The target is TsaE from a Bdellovibrionales bacterium, a protein involved in making the tRNA modification threonylcarbamoyladenosine. The site is an exposed strand, together with the long loop leading into it and a neighboring helical patch.

Target sequence: MSQWHNMEEMRQFAEAFVGEHSGGAFGLCGDLGAGKTSFVRACVEVLARRNACAVPRVMSPSFVIHQQYELKPTVDHFDLYRLENASEKDLLEIGYYEALARAEAGNFLFVEWPEKAQSLDLLHLDATLTISLRGDCRDVQLQSLRS

Starting minibinder, 68 residues: SYDAIFAELDRLETASELADWFERNGMAENPELRAAFVEYLQEHRDDFTYENGVGTLRFGPNFTLTFR

The predicted pose of the binder on its target:
Amino acid sequence: MSQWHNMEEMRQFAEAFVGEHSGGAFGLCGDLGAGKTSFVRACVEVLARRNACAVPRVMSPSFVIHQQYELKPTVDHFDLYRLENASEKDLLEIGYYEALARAEAGNFLFVEWPEKAQSLDLLHLDATLTISLRGDCRDVQLQSLRS
Amino acid sequence: SYDAIFAELDRLETASELADWFERNGMAENPELRAAFVEYLQEHRDDFTYENGVGTLRFGPNFTLTFR
């Protein structure tokens, strides 16, 4: 378990995170405003700097479900917030399983609101990151879903 | 008519510019504009697909987005 007391600590966590993992599929859990999108933005910023390219703006317009940044490694970002009980077919239609294949090949897949799927098993996540507000900071727990 | 808005779209080259364009035009709050956007993309972009109410747009060499 870790804590983020400010944005700089979140950025330090993101830097360590992308350095410690060879890609993978990660669910992001927490209430609205907990920092899920900010964490994805921090990871994308780390990877953009490593590629010596302009830092793309990670956006969160309510109607956008998926954003892909073709960095090295590639980042796929899904936000399932607007889906209700998403089936395997729904996930296929939004390109989820193509992104999962990229994650299995050493790229990053981040999934906000993974609980919007009919079952967490449909997402084949390697881990979940739970971000909880606690006073002035955030408690952060990474739970591996693979043995 | 949304001609001026979509003329601006044709000059955008990056994900950051597209995000700013969405925000400036209130795309999230305007379903009519979003429907016009889909129609515009279907007519003018060969790198746009629209199936089962889901649009996928490649924007520049390194950015793809999917929306409803």

Every structure and outcome here comes from computational prediction, not from measurement. At the start, the binder's third strand pairs with target strand I65 to Y69, while its second helix lies against target loop residues R57, M59 and F63. Each variant makes substitutions in the parent sequence, meaning the best binder so far, and is compared with it.

What happens with F22->L in the second helix, N62->H in the loop before the third strand and T66->R within that strand?

Prediction: The variant is predicted to strengthen binding and becomes the parent sequence. Binder R66 keeps threonine's backbone pairing, adds a hydrogen bond to target H66, lies against I94 and forms a salt bridge with E98. Binder L22 touches the same residues as phenylalanine did, while position 62 and V54 lose some packing. Arginine's reach and charge look helpful, but this variant cannot separate the three substitutions.

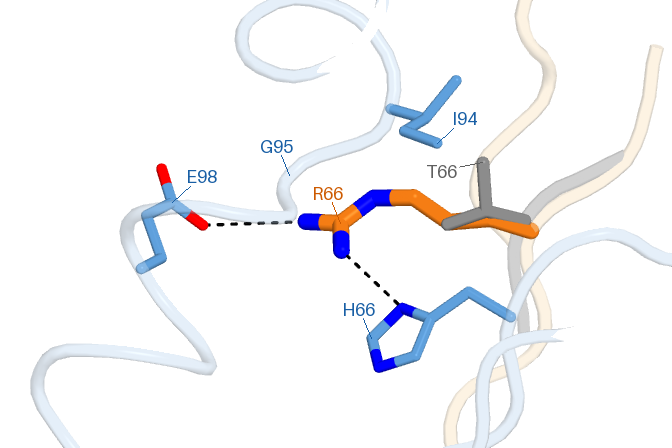
T66->R beside target H66, I94 and E98, with the old side chain gray, the new one orange and target residues blue. Throughout, dashed lines are the polar contacts of just the one model drawn; a bond that most other predictions lack is treated as absent in the text.

How does the binder respond to R58->K in its second strand, with L65->V and R66->W in its third?

Prediction: The predicted effect is negative. Tryptophan rests against target H66, Q68 and I94 but cannot replace the salt bridge to E98, and lysine fails to keep the one to target E70. Valine gains packing on target V64, while binder L22 loses target M59. The lost charge pairs probably outweigh the new packing.

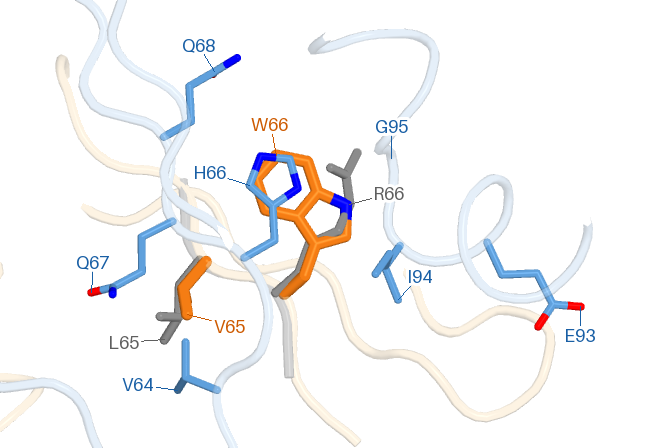
R66->W and L65->V with target V64, H66, Q68 and I94.

What does L65->M do on its own in the third strand?

Prediction: It is predicted to strengthen binding and is carried forward. Leucine only grazes the target here, whereas methionine settles against target V64, perhaps because its unbranched chain adapts more easily. Elsewhere, binder A28 and R68 gain packing on target F63 and I65 respectively, though binder F63 loses target M59.

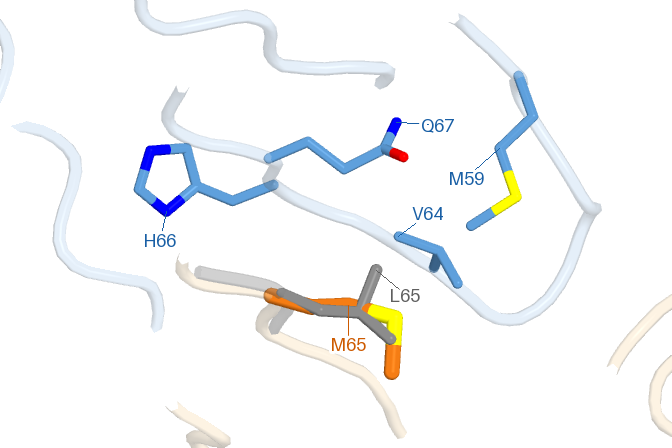
L65->M among target M59, V64, H66 and Q67.

What follows from R58->Q in the second strand?

Prediction: Binding is predicted to weaken. Arginine forms a salt bridge with target E70, while the shorter, neutral glutamine finds no lasting partner. Since lysine also loses this bridge, arginine's length and shape may matter along with its charge.

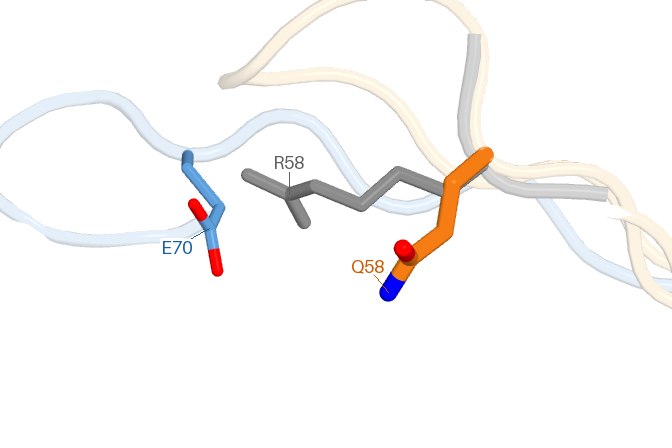
R58->Q beside target E70.

Suppose L22->V in the second helix is combined with F63->L and M65->S in the third strand. What results?

Prediction: The predicted effect is strongly negative. Binder V22 and L63 keep their predecessors' partners, but serine hardly reaches target V64. Binder F67 also loses V64, and binder R66 loses target I94. All three side chains shrink, which plausibly loosens the hydrophobic interface despite new contacts elsewhere.

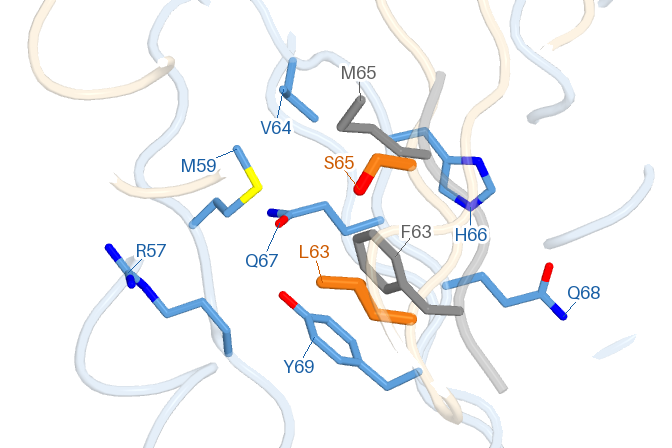
F63->L and M65->S with target V64, H66, Q67 and Y69.

What about D20->R in the second helix, H62->Y in the loop and T64->H in the third strand?

Prediction: Together they are predicted to weaken binding greatly. Tyrosine picks up target C53 and histidine adds a hydrogen bond to target E70, but position 20 gives up its salt bridge with target R57. Reversing the charge near that arginine is a likely cause, though it is not tested alone.

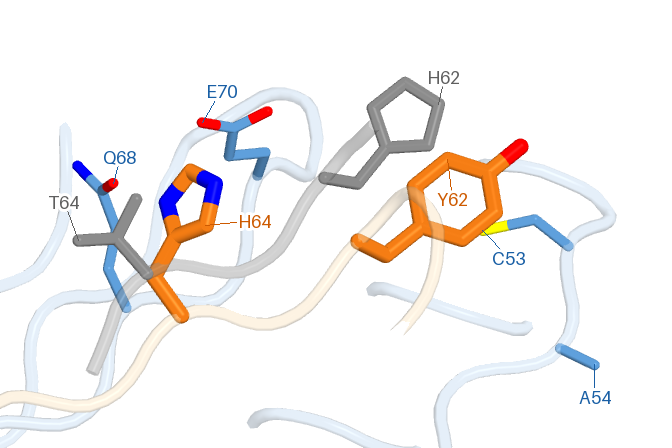
T64->H and H62->Y near target C53, Q68 and E70.

What is the effect of R66->T, which restores the starting residue in the third strand?

Prediction: A large loss of binding strength is predicted. Threonine maintains the backbone hydrogen bonds to target I65 and H66, but loses the additional hydrogen bond to H66, the packing on I94 and the salt bridge with E98. This variant isolates position 66 and supports the idea that its long, positive side chain contributes well beyond strand pairing.

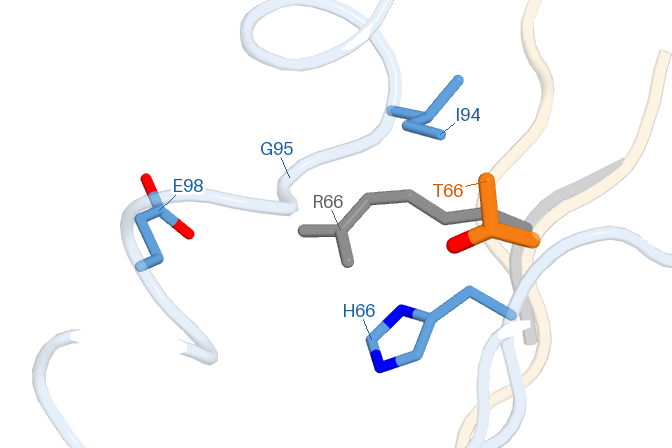
R66->T with target H66, I94 and E98.

How do N52->Q in a loop, V54->A in the second strand and R68->N at the C terminus fare together?

Prediction: Their predicted effect is strongly negative. In the parent sequence, binder N52 touches target E93, and binder R68 pairs with that glutamate while resting on target I65. The variant cannot be placed reliably on the target, so its contacts offer no explanation and no single substitution can be blamed.

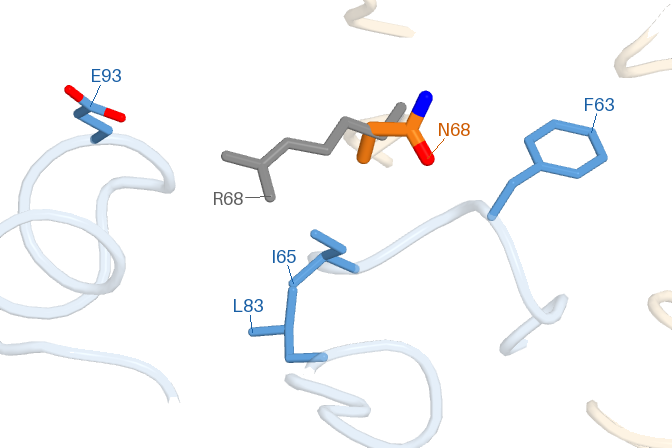
R68->N with target F63, I65, L83 and E93.

What if H62->N in the loop accompanies F63->Y and R66->T in the third strand?

Prediction: This combination is predicted to weaken binding sharply. Asparagine keeps the backbone bond to target E70 and tyrosine adds a hydrogen bond to target Q67, but threonine again loses target I94 and E98. R66->T is very costly alone, so little can be concluded about its companions.

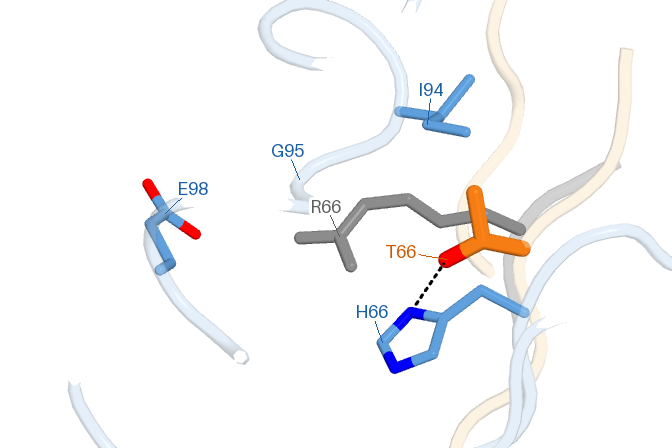
R66->T near target H66, I94, G95 and E98.

What does A19->V do in the second helix?

Prediction: The predicted effect is positive, and V19 joins the parent sequence. Valine retains alanine's contacts with target R57 and M59 and also reaches P56. Binder A15 and S16 now meet that proline too, and binder H62 meets target C53. A slightly larger hydrophobic group seems to seat the helix better on the loop, even though binder S16 and R68 lose hydrogen bonds to the target backbone.

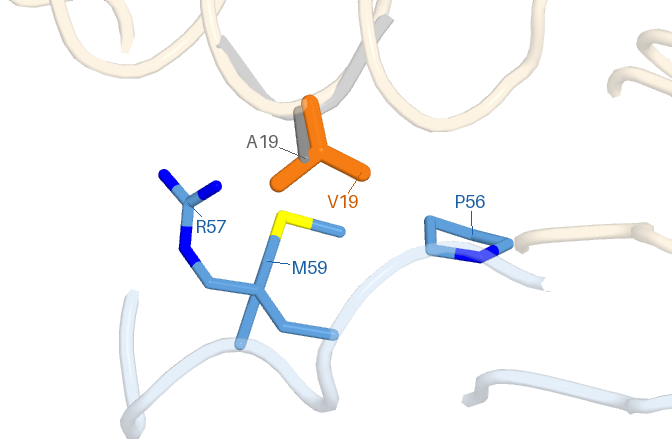
A19->V beside target P56, R57 and M59.

How does R68->V at the C terminus affect the design?

Prediction: It is predicted to weaken binding substantially. Valine makes a backbone hydrogen bond with target F63 and touches R82, but gives up arginine's packing on target I65 and salt bridge with E93. Binder R34 also ends up near target R82, so lost attraction and added repulsion may both contribute.

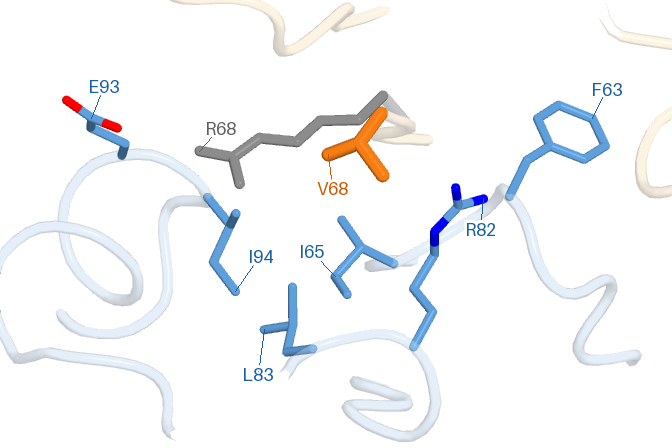
R68->V among target F63, I65, R82 and E93.

What comes of adding a hydroxyl in the third strand through F67->Y?

Prediction: Much weaker binding is predicted. Either ring lies against target F63 and V64, so the direct contacts do not explain the result. Packing is lost at binder V19, L22 and R66, which suggests that accommodating the hydroxyl disturbs the wider interface.

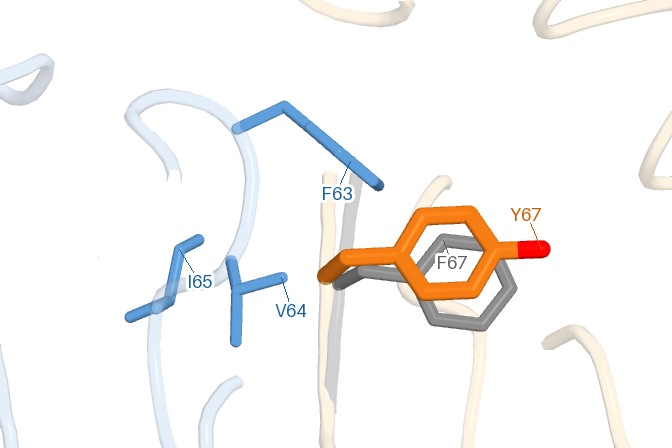
F67->Y with target F63, V64 and I65.

And what of M65->F in the same strand?

Prediction: The predicted effect is large and negative. Phenylalanine keeps target V64 and adds Q67, yet binder S16 and V19 lose target P56, and V19 also loses target R57. The rigid ring may shift the loop away from the helix in a way that flexible methionine does not.

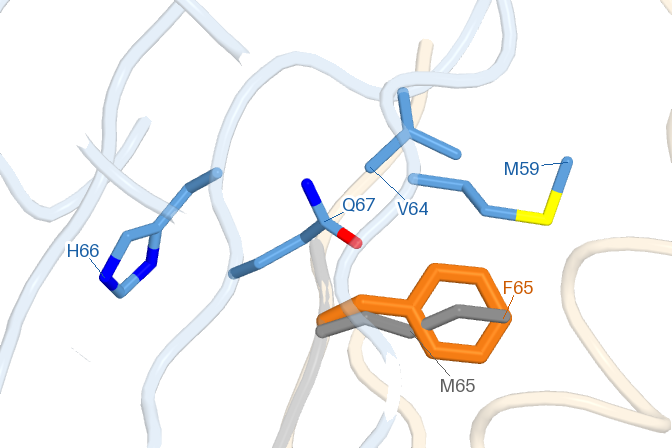
M65->F among target M59, V64, H66 and Q67.

What happens when V19->D and L22->F in the second helix come with M65->L in the third strand?

Prediction: Binding is predicted to weaken markedly. Binder D19 forms a salt bridge with target R57, but binder D20 loses its own, and the helix no longer rests on target P56. Contact with target M59 passes from binder position 22 to 65. A charge may be ill suited to position 19, although the variant also undoes the favorable L65->M.

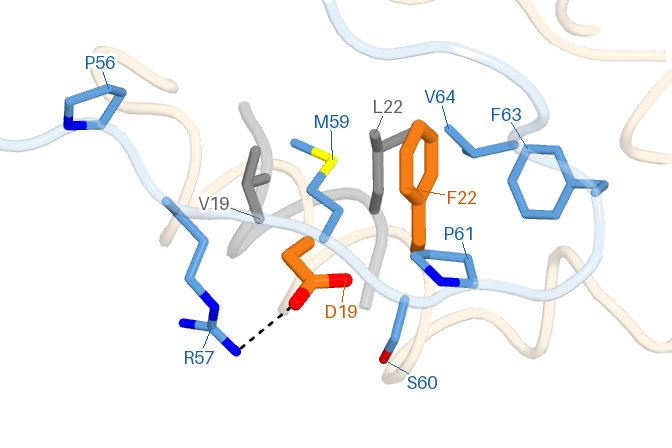
V19->D and L22->F with target P56, R57, M59 and F63.

How does F63->W in the binder's third strand turn out?

Prediction: Its predicted effect is strongly negative. Phenylalanine lies against target P56, Q67 and Y69. Tryptophan keeps Y69, hydrogen bonds to Q67 and reaches target R57 and M59, but leaves P56, as do binder A15, S16 and V19. The larger ring appears to rearrange the fit against the loop, at a cost its new contacts do not repay.

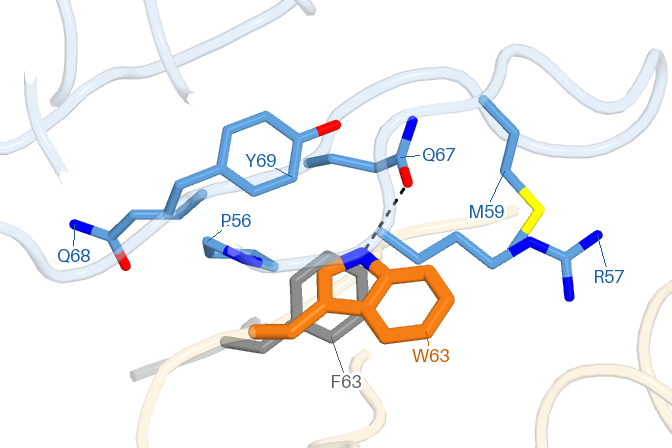
F63->W beside target P56, R57, M59, Q67 and Y69.

What does S16->L bring to the second helix?

Prediction: The substitution is predicted to weaken binding greatly. Serine sits against target P56, whereas leucine only brushes P56 and M59. Binder V19 loses target P56 and R57, and binder D20 loses its salt bridge, as if the extra bulk holds helix and loop apart.

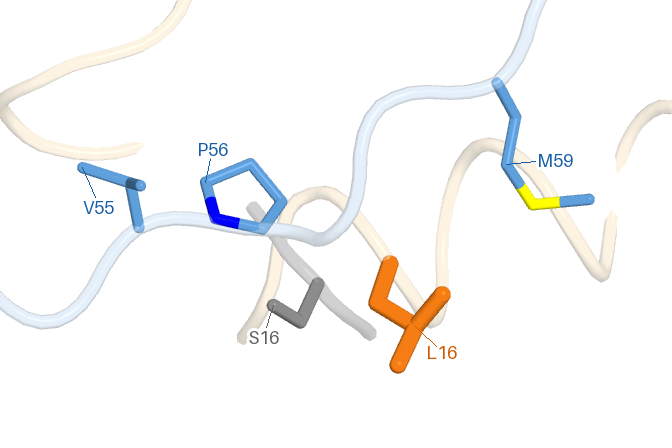
S16->L near target V55, P56 and M59.

How does an aromatic residue fare at the same position, with S16->W?

Prediction: Here too the predicted effect is strongly negative. Tryptophan trades target P56 for R57 and M59, while binder V19 and D20 lose the same contacts as with leucine. Both results suggest that position 16 needs to stay small.

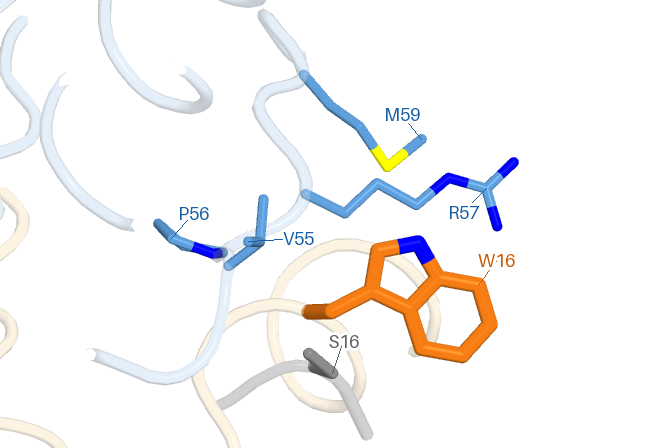
S16->W with target P56, R57 and M59.

What results from L22->N, farther along that helix?

Prediction: Predicted binding weakens considerably. Leucine spans target M59 and F63, while asparagine keeps only F63, and binder S16 slips off target P56. A polar amide is probably a poor match for these hydrophobic neighbors.

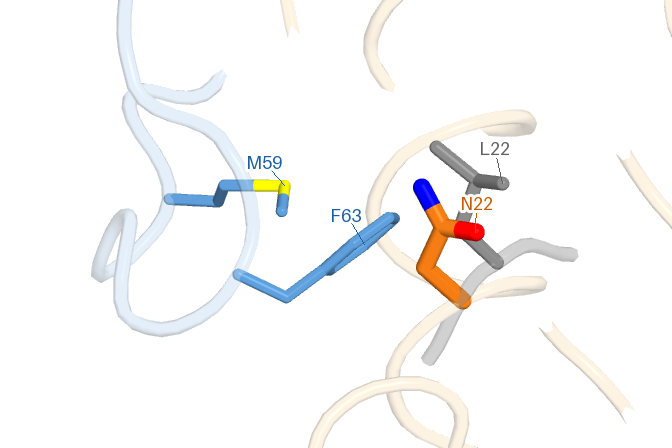
L22->N beside target M59 and F63.

What is the effect of P61->Y in the binder loop before the third strand?

Prediction: It is predicted to weaken binding by a wide margin. Both residues merely skim target E70, so local contacts give no clear reason. Packing is lost at binder V19 and L22, and one possibility is that proline's rigidity helps hold the binder in shape.

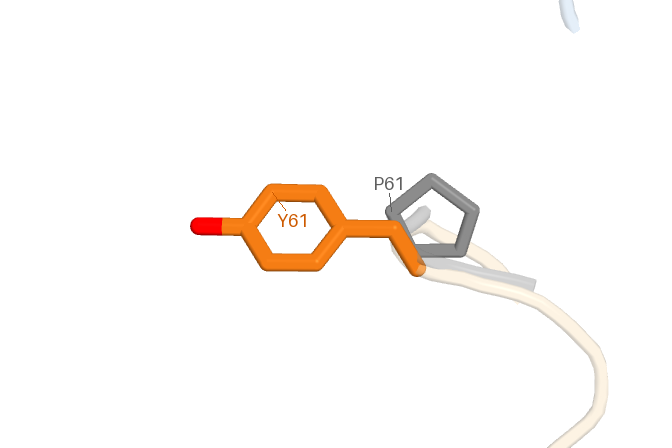
P61->Y, with no target residue close enough to be drawn.

The best design overall is the A19->V variant, which also carries F22->L, N62->H, L65->M and T66->R. It is predicted to bind far more strongly than the starting design, and its interface is modelled with confidence.

Final sequence: SYDAIFAELDRLETASELVDWLERNGMAENPELRAAFVEYLQEHRDDFTYENGVGTLRFGPHFTMRFR

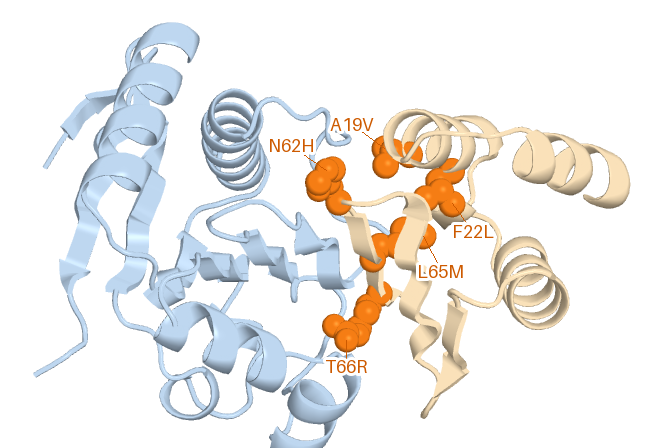
The whole final complex, with the target pale blue, the binder pale orange and the side chains that differ from the start as orange spheres.

For this target, the predictions favor a binder strand that pairs with the backbone from target I65 to E70 and presents well-fitted hydrophobic side chains: binder F63 against target P56, Q67 and Y69, binder M65 against target V64, and binder F67 against target F63 and V64. Around that strand they favor arginines at binder positions 58, 66 and 68, reaching target E70, E98 and E93 respectively. On the binder helix, they favor a small residue at 16, valine at 19 and leucine at 22 to cover target P56, M59 and F63, with acidic residues at 20 and 23 facing target R57.

The predictions argue against removing those salt bridges, adding bulk at binder position 16, putting polar groups at 22 and probably 19, or exchanging binder P61 for tyrosine. They also disfavor tryptophan at 63, phenylalanine at 65 and tyrosine at 67, each of which keeps or adds local contacts while the helix loses part of its packing on the target loop.